# Shaping a nanobody to an aromatic patch on a Nostoc protein

A protein surface that mixes aromatic rings with polar groups poses a problem for any binder. Covering the rings also shuts water away from neighbouring amides and charges, which then need new hydrogen-bond partners. The site considered here, on a MobA/VirD2-like nuclease domain-containing protein from Nostoc, presented such a mixture across its helices and loops. All structures and outcomes below were predicted by computation, and none was measured in an assay.

Target sequence: MIQCSVKDENITQTKIIKLINNYHQKGQLISSHQVNSKNAHSIISSFEEQFILRPRVKVHGLHRQIVIDKIEIEINAKNYGELIKHHVNLIGFEQQQYVAYLLPSQRVNIHIIFNRATGSQGNLIDISFPQYSMWNSEYKVKLSYEAIINEYYRAEKQQLEYRRDIERKIRRLIEYSEKVTNYDLQLDNAINRINQILRKMA

Starting nanobody: EVQLVESGGGLVQPGGSLTLSCAASGFTFSSYSMAWYRQAPGKKRELVAGIAPNGFIKYMDSVKGRFTISRDNAKNSVYLQMNSLRAEDTAVYYCAAELVLGNRGPYWGQGTLVTVSS

Predicted structure:
Amino acid sequence: MIQCSVKDENITQTKIIKLINNYHQKGQLISSHQVNSKNAHSIISSFEEQFILRPRVKVHGLHRQIVIDKIEIEINAKNYGELIKHHVNLIGFEQQQYVAYLLPSQRVNIHIIFNRATGSQGNLIDISFPQYSMWNSEYKVKLSYEAIINEYYRAEKQQLEYRRDIERKIRRLIEYSEKVTNYDLQLDNAINRINQILRKMA
Amino acid sequence: EVQLVESGGGLVQPGGSLTLSCAASGFTFSSYSMAWYRQAPGKKRELVAGIAPNGFIKYMDSVKGRFTISRDNAKNSVYLQMNSLRAEDTAVYYCAAELVLGNRGPYWGQGTLVTVSS
């Protein structure tokens, strides 16, 4: 069972821009939604398009940090991206604009920046979690980790079954080859025995 | 429509035991993590113990080994067995239901008072 922690911070537009510039330089973008992810500038521009819809709002985002301490199976950046996508869906933020970065660290250190504004009208939703519900957010990270691990084992099982099917087919071809060889040996033995008899008559 | 009804609170001497119960209705019980929180006068509400639908359990450090949380999905109920009670355990204890899929804040019960005093 993995050990993990979750920390949340409500952030301003200015902080969103600073964090994206910093994390894009120092880390790896592993998941995103409703952004042009070509570079940090295009990501920031995508966020700013939503900020314009609510220009008087100062707190425009949620910064979630996820740290995972114990890893039983090494997961690459692609699989951490899938974990974050699963997690975002579990917490009900699948419609929100976000970026997620994996930062270099001894532990798995993931930072998600969500935009509170969504849709063409810039509707603001409450994306803050109460502090005392953080244990349940940690549980949801564990669920997402388990979902990714189960998919890994399912894929490995399918590959093993495919290998076993190929082995059965090869074995049947070998058995057929052995039958043909044995038939040829029996024929040769019969021919040799007839020739032996004919020489004695000769 | 959602109802959480706590019971089992009372006055108990240090070292004593109590069992708190919370009966839930108005939602699909297996879709929620259940938890006990407590709040002493002048202090912030804090998690005591939580139990997820799949059996994951978390306790605050000060109650590990003394308190046991459990749930009965057939009875839509969650329980907190409190043993070796101390004066610092005195608080109003609240049952909470916390959605697993989604971003909805906890549903809360009305609370039950536990007083640990000589």

Residues are numbered sequentially along each chain, without an antibody numbering scheme.

In the starting model, the target's helical W135 lay against the binder's S33, A35, L47, F56, K58 and E98. The binder's second antigen-binding loop, CDR2, covered target Y139, while its framework met target Y132. CDR3 ran past the target's N136 and K140 to reach L90, F93 and F129. This design was the first running best, and each mutant was made from the running best and compared with it.

## 1. A35G/F56P

The mutant A35G/F56P ranked far worse than the starting design. It could not be placed on the target with confidence, so its new contacts were unknown. Previously, both binder residues had touched target W135, and F56 had also covered target Y139 and K142. Lost nonpolar surface or a disturbed backbone could explain the result, since glycine loosens a chain and proline constrains it.

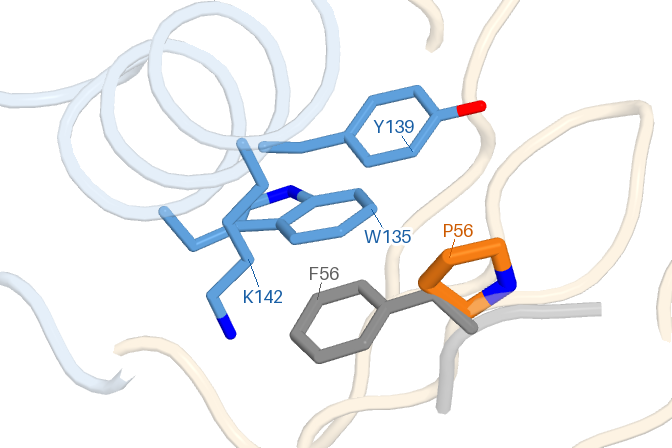
The F56P edit beside target W135, Y139 and K142, with the old side chain in gray, the new one in orange and target residues in blue. Each close-up shows one of several predicted models, with close polar atoms joined by dashes; the text follows the consensus of the predictions, so the two can differ.

## 2. N54D/N103Y

N54D/N103Y was predicted to be helpful and became the running best. In CDR2, D54 kept the asparagine's hydrogen bond and packing with target Y139, although the neighbouring P53 lost touch with that ring. In CDR3, Y103 still lay against target F93 and F129 and added a backbone-to-backbone hydrogen bond with target I91. A ring plausibly suited those phenylalanines better than a small amide, but neither edit was tested alone.

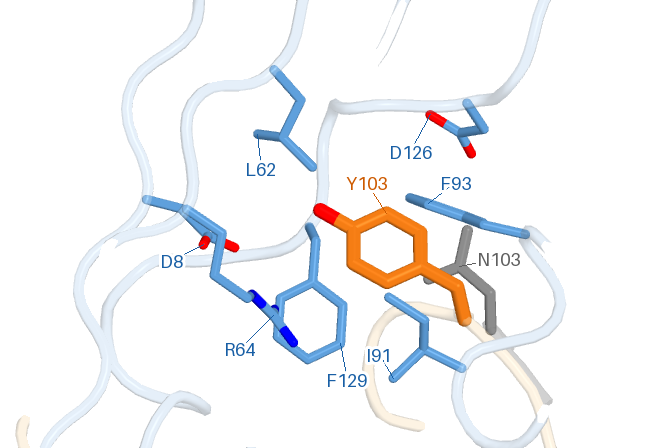
N103Y among target residues including L62, I91, F93 and F129.

## 3. G102N/R104K

With G102N/R104K, the design ranked far worse. N102 kept the backbone hydrogen bond to target K140 but lost the one to target L90. Binder position 104 only grazed the target with either side chain. Hydrogen bonds from binder Y37 to target W135 and from binder L99 to target K140 also disappeared. Glycine adopts backbone angles that are costly for other residues, and the loop may have needed that freedom.

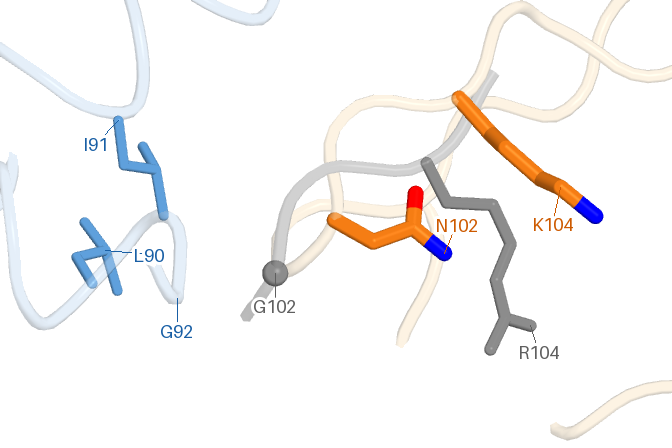
G102N/R104K near target L90, I91 and G92.

## 4. S33N/G102D

S33N/G102D was predicted to be very harmful. In CDR1, N33 preserved serine's contacts with target W135 and N136 and also reached Y139. D102, like the asparagine before it, held on to target K140 but gave up the backbone bond to target L90. The repeated loss strengthened the case for glycine, though both replacements came with another edit.

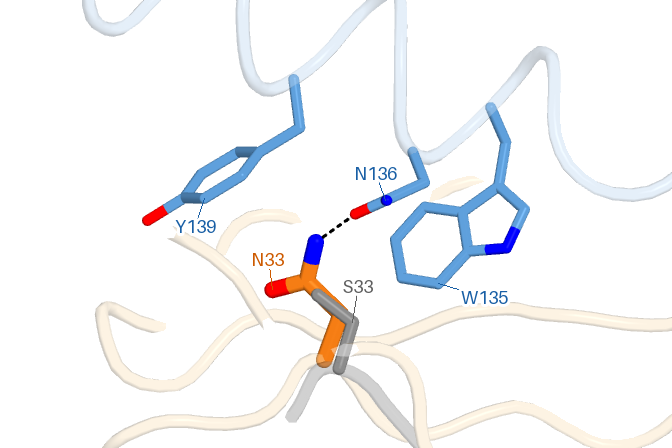
S33N beside target W135, N136 and Y139.

## 5. S33N/Y103N

The combination S33N/Y103N ranked worse. N33 again added contact with target Y139, but N103 merely brushed target I91, G92 and F93, without tyrosine's packing or backbone bond. Elsewhere, binder E98 stopped packing against target W135, and binder L99 lost its bond to target N136. Removing the ring from a nonpolar patch was a likely cost, although N33 may have contributed.

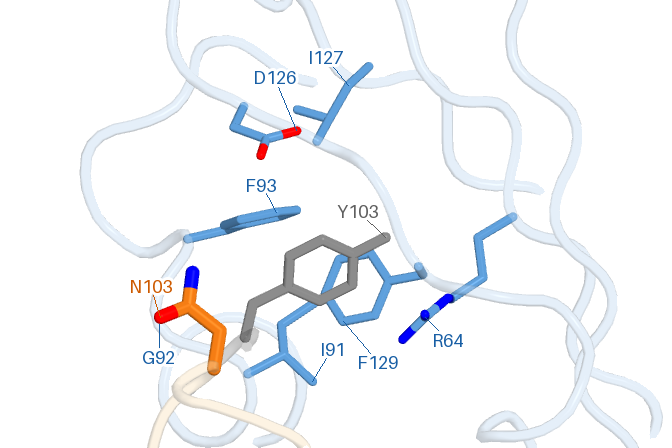
Y103N with target residues including I91, G92, F93 and F129.

## 6. V100A/Y103R

V100A/Y103R was predicted to be harmful. In CDR3, valine had rested on target Y139 and bonded through its backbone to target K140, whereas alanine hardly reached either. R103 lay along target I91, G92 and F93 but lost F129 and the bond to I91. Binder E98 also let go of target W135, as did binder L99 of target K140, suggesting that the loop had loosened along the helix.

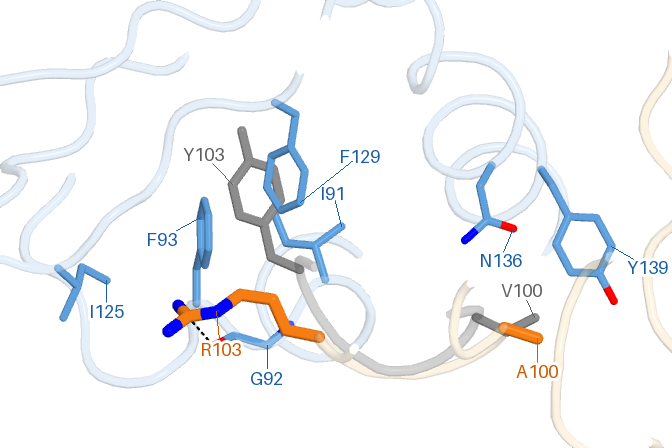
V100A/Y103R with target residues including I91, F93, F129 and Y139.

## 7. E98L/Y103N

E98L/Y103N ranked worse than the running best. Near the start of CDR3, glutamate had hydrogen-bonded to target S133 and W135. Leucine packed in the same area, but its side chain could accept no hydrogen bond. N103 touched target F93 and F129 and bonded to the backbone of D126 instead of I91. Binder F56 lost target W135, and new packing by binder P53 and P106 apparently did not make up for the losses.

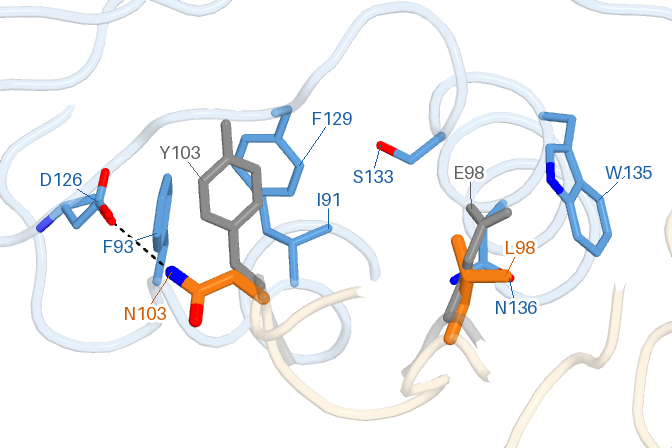
E98L/Y103N with target residues including F93, D126, F129, S133 and W135.

## 8. S33V

On its own, S33V was predicted to be harmful. Valine touched target W135, N136 and Y139 but lacked the hydroxyl for serine's hydrogen bond to N136. Binder E98 also lost its packing on target W135, and binder L99 its bond to target K140. In this background, the added nonpolar contact seemed worth less than the interactions it displaced.

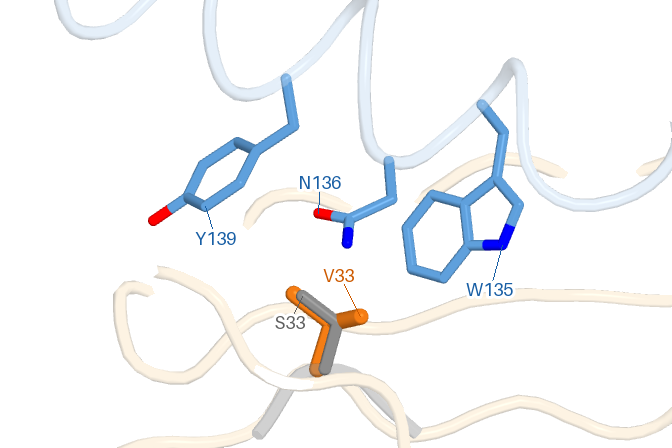
S33V next to target W135, N136 and Y139.

## 9. L101V/P106Y

The CDR3 pair L101V/P106Y was predicted to be harmless, but brought no gain and was not kept. Valine met target L90 as leucine had, and position 106 stayed at the fringe of the interface. Binder Y103 exchanged its bond to target I91 for one to the backbone of D126, while binder R104 formed a salt bridge with that same aspartate. These changes may have roughly cancelled.

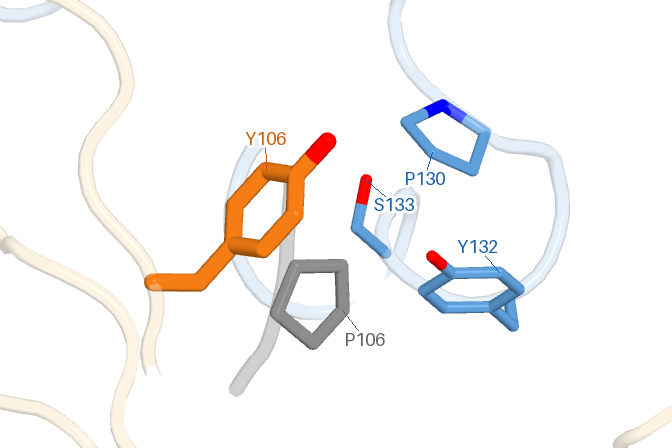
P106Y near target P130, Y132 and S133.

## 10. L99A/G105P

L99A/G105P ranked better, and both edits joined N54D/N103Y in the running best. Binder position 99 bonded to target N136 and K140 through its backbone, which alanine did just as leucine had. P105 settled against target F129, which glycine had only skimmed, and binder P53 regained target Y139. Proline may have supplied nonpolar surface while stiffening CDR3, although the gain belonged to the pair.

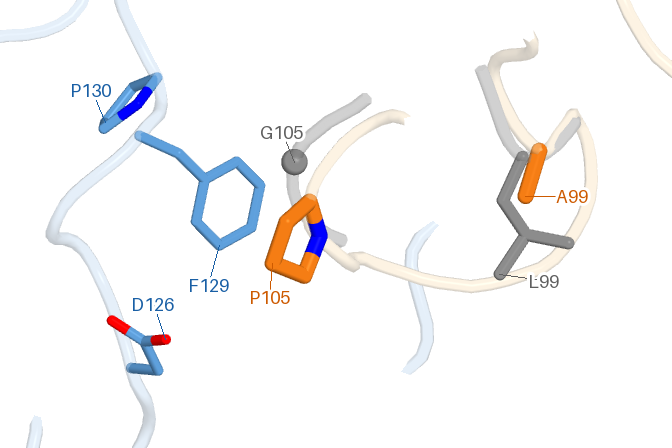
L99A/G105P with target D126, F129 and P130.

## 11. S33D/R104D

S33D/R104D was predicted to be severely harmful. No reliable bound arrangement emerged, so only the old contacts offered clues. S33 had sat against target W135 and bonded to N136, while R104 had scarcely met target F129. Burying a carboxylate beside tryptophan could be costly, as could the overall shift toward negative charge.

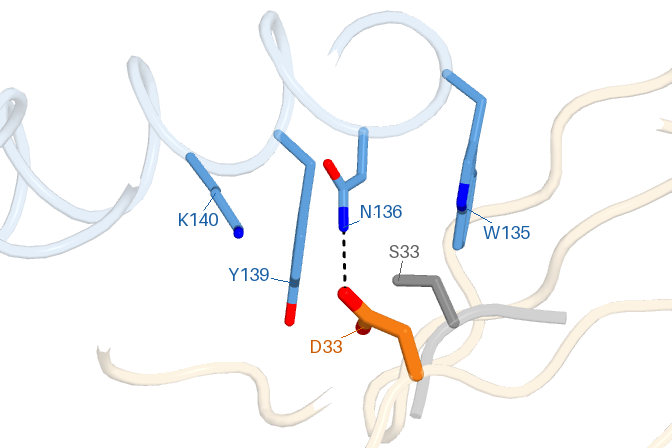
S33D with target W135, N136, Y139 and K140.

## 12. Y103N/P105S

The mutant Y103N/P105S ranked worse. In the running best, tyrosine touched the target's L62, I91, F93, I127 and F129. Asparagine retained the backbone bond to I91 but packed only against the phenylalanines, and S105 made no lasting contact. Although binder L101 regained target L90, the thinner coverage of this hydrophobic patch probably mattered more.

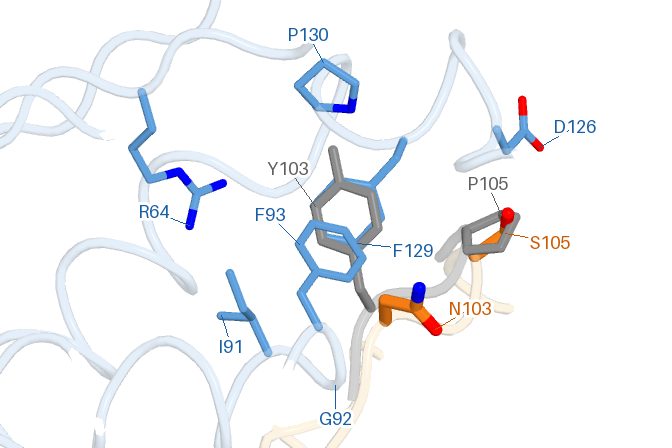
Y103N/P105S with target residues including I91, F93 and F129.

## 13. F56Y

F56Y ranked about the same and was not carried forward. Tyrosine preserved the CDR2 ring's contacts with target W135 and Y139 and also touched K142. Its hydroxyl formed no hydrogen bond with the target, which suggested that the ring common to both residues did the useful work.

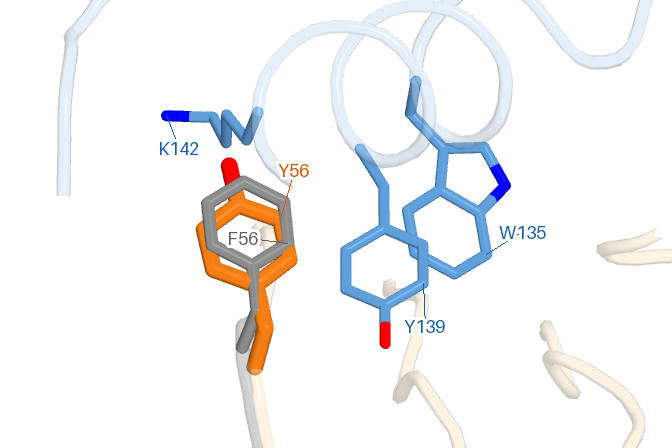
F56Y beside target W135, Y139 and K142.

## 14. F56M/P106L

F56M/P106L ranked far worse. Methionine stayed on target Y139 but lost W135, and L106 lacked even proline's faint contacts. Binder R45 left target Y132, while binder D54 and A99 lost bonds to target Y139 and N136, respectively. New contacts from binder L101 and Y103 did not compensate. Either the missing aromatic face or the loss of proline's rigidity could have unsettled the interface.

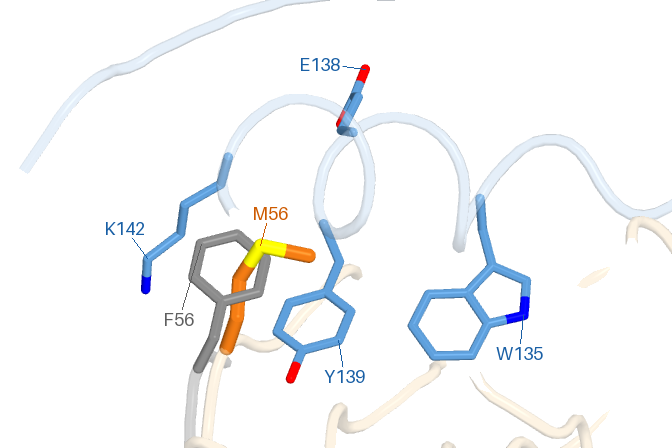
F56M with target W135, E138, Y139 and K142.

## 15. S33V

Made now in a design carrying L99A/G105P, S33V was predicted to be harmless, and the running best stayed unchanged. Valine again traded the hydrogen bond to target N136 for broader packing. This time binder A99 kept its backbone bond to target K140, and binder Y37, L101 and Y103 gained contacts while P53 and E98 lost some. The same edit had ranked worse in mutant 8, so its cost appeared to depend on CDR3.

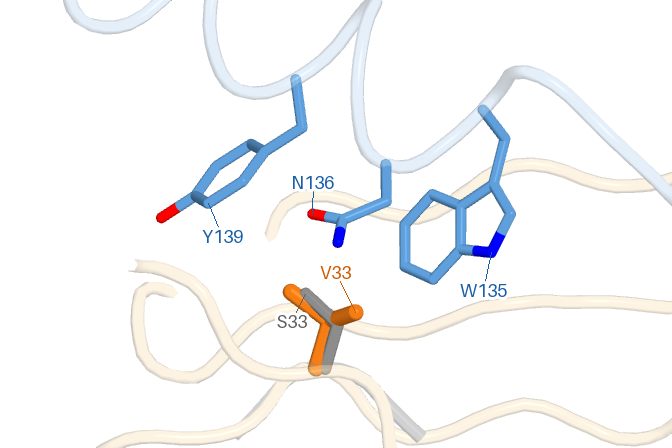
S33V alongside target W135, N136 and Y139.

## 16. V100I

The single edit V100I was predicted to be helpful and entered the running best. Like valine, isoleucine lay on target Y139 and bonded through its backbone to target K140. Binder Y37 and L47 gained contact with target S133, and binder L101 with target L90, while binder P53 left Y139 and E98 lost its bond to S133. The extra carbon may have improved the fit against the helix, but the contacts gave no clear explanation.

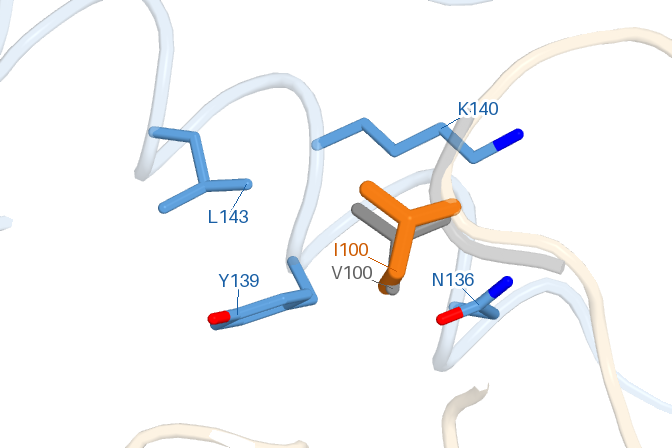
V100I beside target N136, Y139, K140 and L143.

## 17. S33P/P105S

S33P/P105S ranked worse. P33 touched target W135 and Y139 but made no hydrogen bond to N136, whereas S105 still reached target F129. Binder A99 lost its bond to target K140, and the framework's packing on target S133 disappeared. New polar contacts, including a salt bridge from binder D54 to target K142, did not offset this. Adding proline to one loop and removing it from another may have altered both.

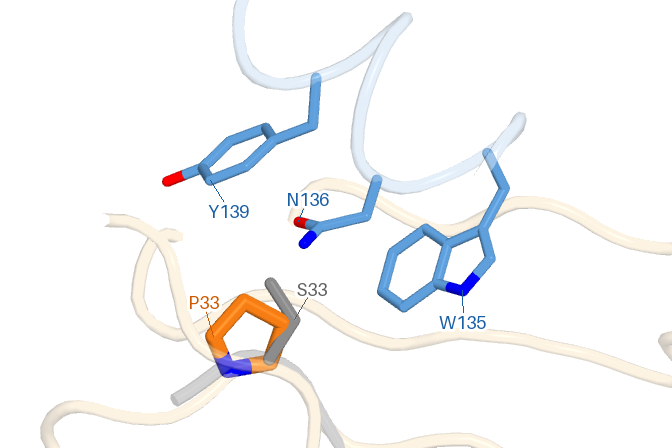
S33P near target W135, N136 and Y139.

## 18. K58N/P105D

K58N/P105D was predicted to be harmless, ranking level with the running best without replacing it. In CDR2, N58 stayed against target W135 but lost lysine's salt bridge to target E138. D105 maintained the contact with target F129. Unless the edits offset each other, neither the salt bridge nor the proline was essential here.

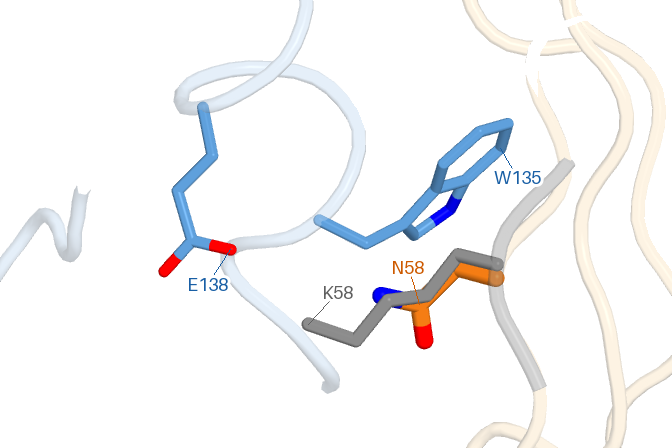
K58N beside target W135 and E138.

## What this target wants from a binder

The best design overall was mutant 16, which carried N54D/L99A/V100I/N103Y/G105P. It ranked far better than the start, and its interface was predicted with confidence.

Final sequence: EVQLVESGGGLVQPGGSLTLSCAASGFTFSSYSMAWYRQAPGKKRELVAGIAPDGFIKYMDSVKGRFTISRDNAKNSVYLQMNSLRAEDTAVYYCAAEAILGYRPPYWGQGTLVTVSS

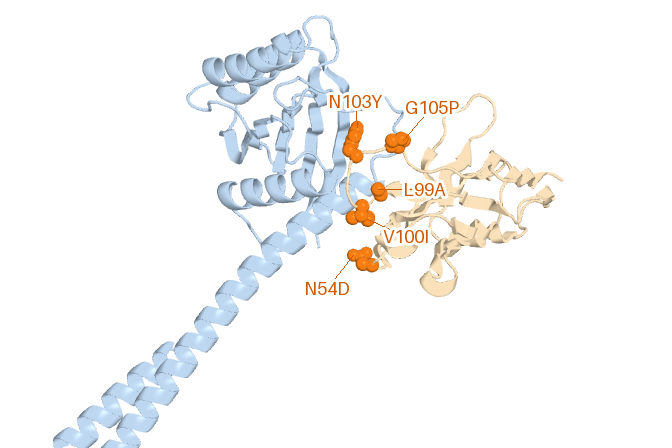
The whole final complex, with the target in pale blue, the binder in pale orange and side chains that differ from the start as orange spheres.

Around the target's W135 and Y139, the predictions favored nonpolar cover interspersed with hydrogen-bond partners. On the binder, this meant an aromatic ring at 56, isoleucine at 100, glutamate at 98 to bond with target W135, and serine at 33 to bond with target N136. Binder D54 bonded to target Y139, while framework residues Y37, R45 and W108 covered target Y132.

Along CDR3, the predictions favored preserving the backbone hydrogen bonds to the target's L90, I91, N136 and K140. Alanine sufficed at binder position 99, and glycine was preferred at 102. Tyrosine at 103 suited the hydrophobic patch around target F93 and F129, with proline or aspartate at 105 also touching F129. Binder positions 58 and 101 appeared more tolerant.

The predictions disfavored mutants that replaced G102, removed the ring at 56 or 103, shortened residue 100, made 98 nonpolar, or put asparagine, aspartate or proline at 33. Those warnings came from paired edits and so remained inferences about individual positions. Even an edit tested alone, S33V, changed its predicted effect when the rest of the binder changed.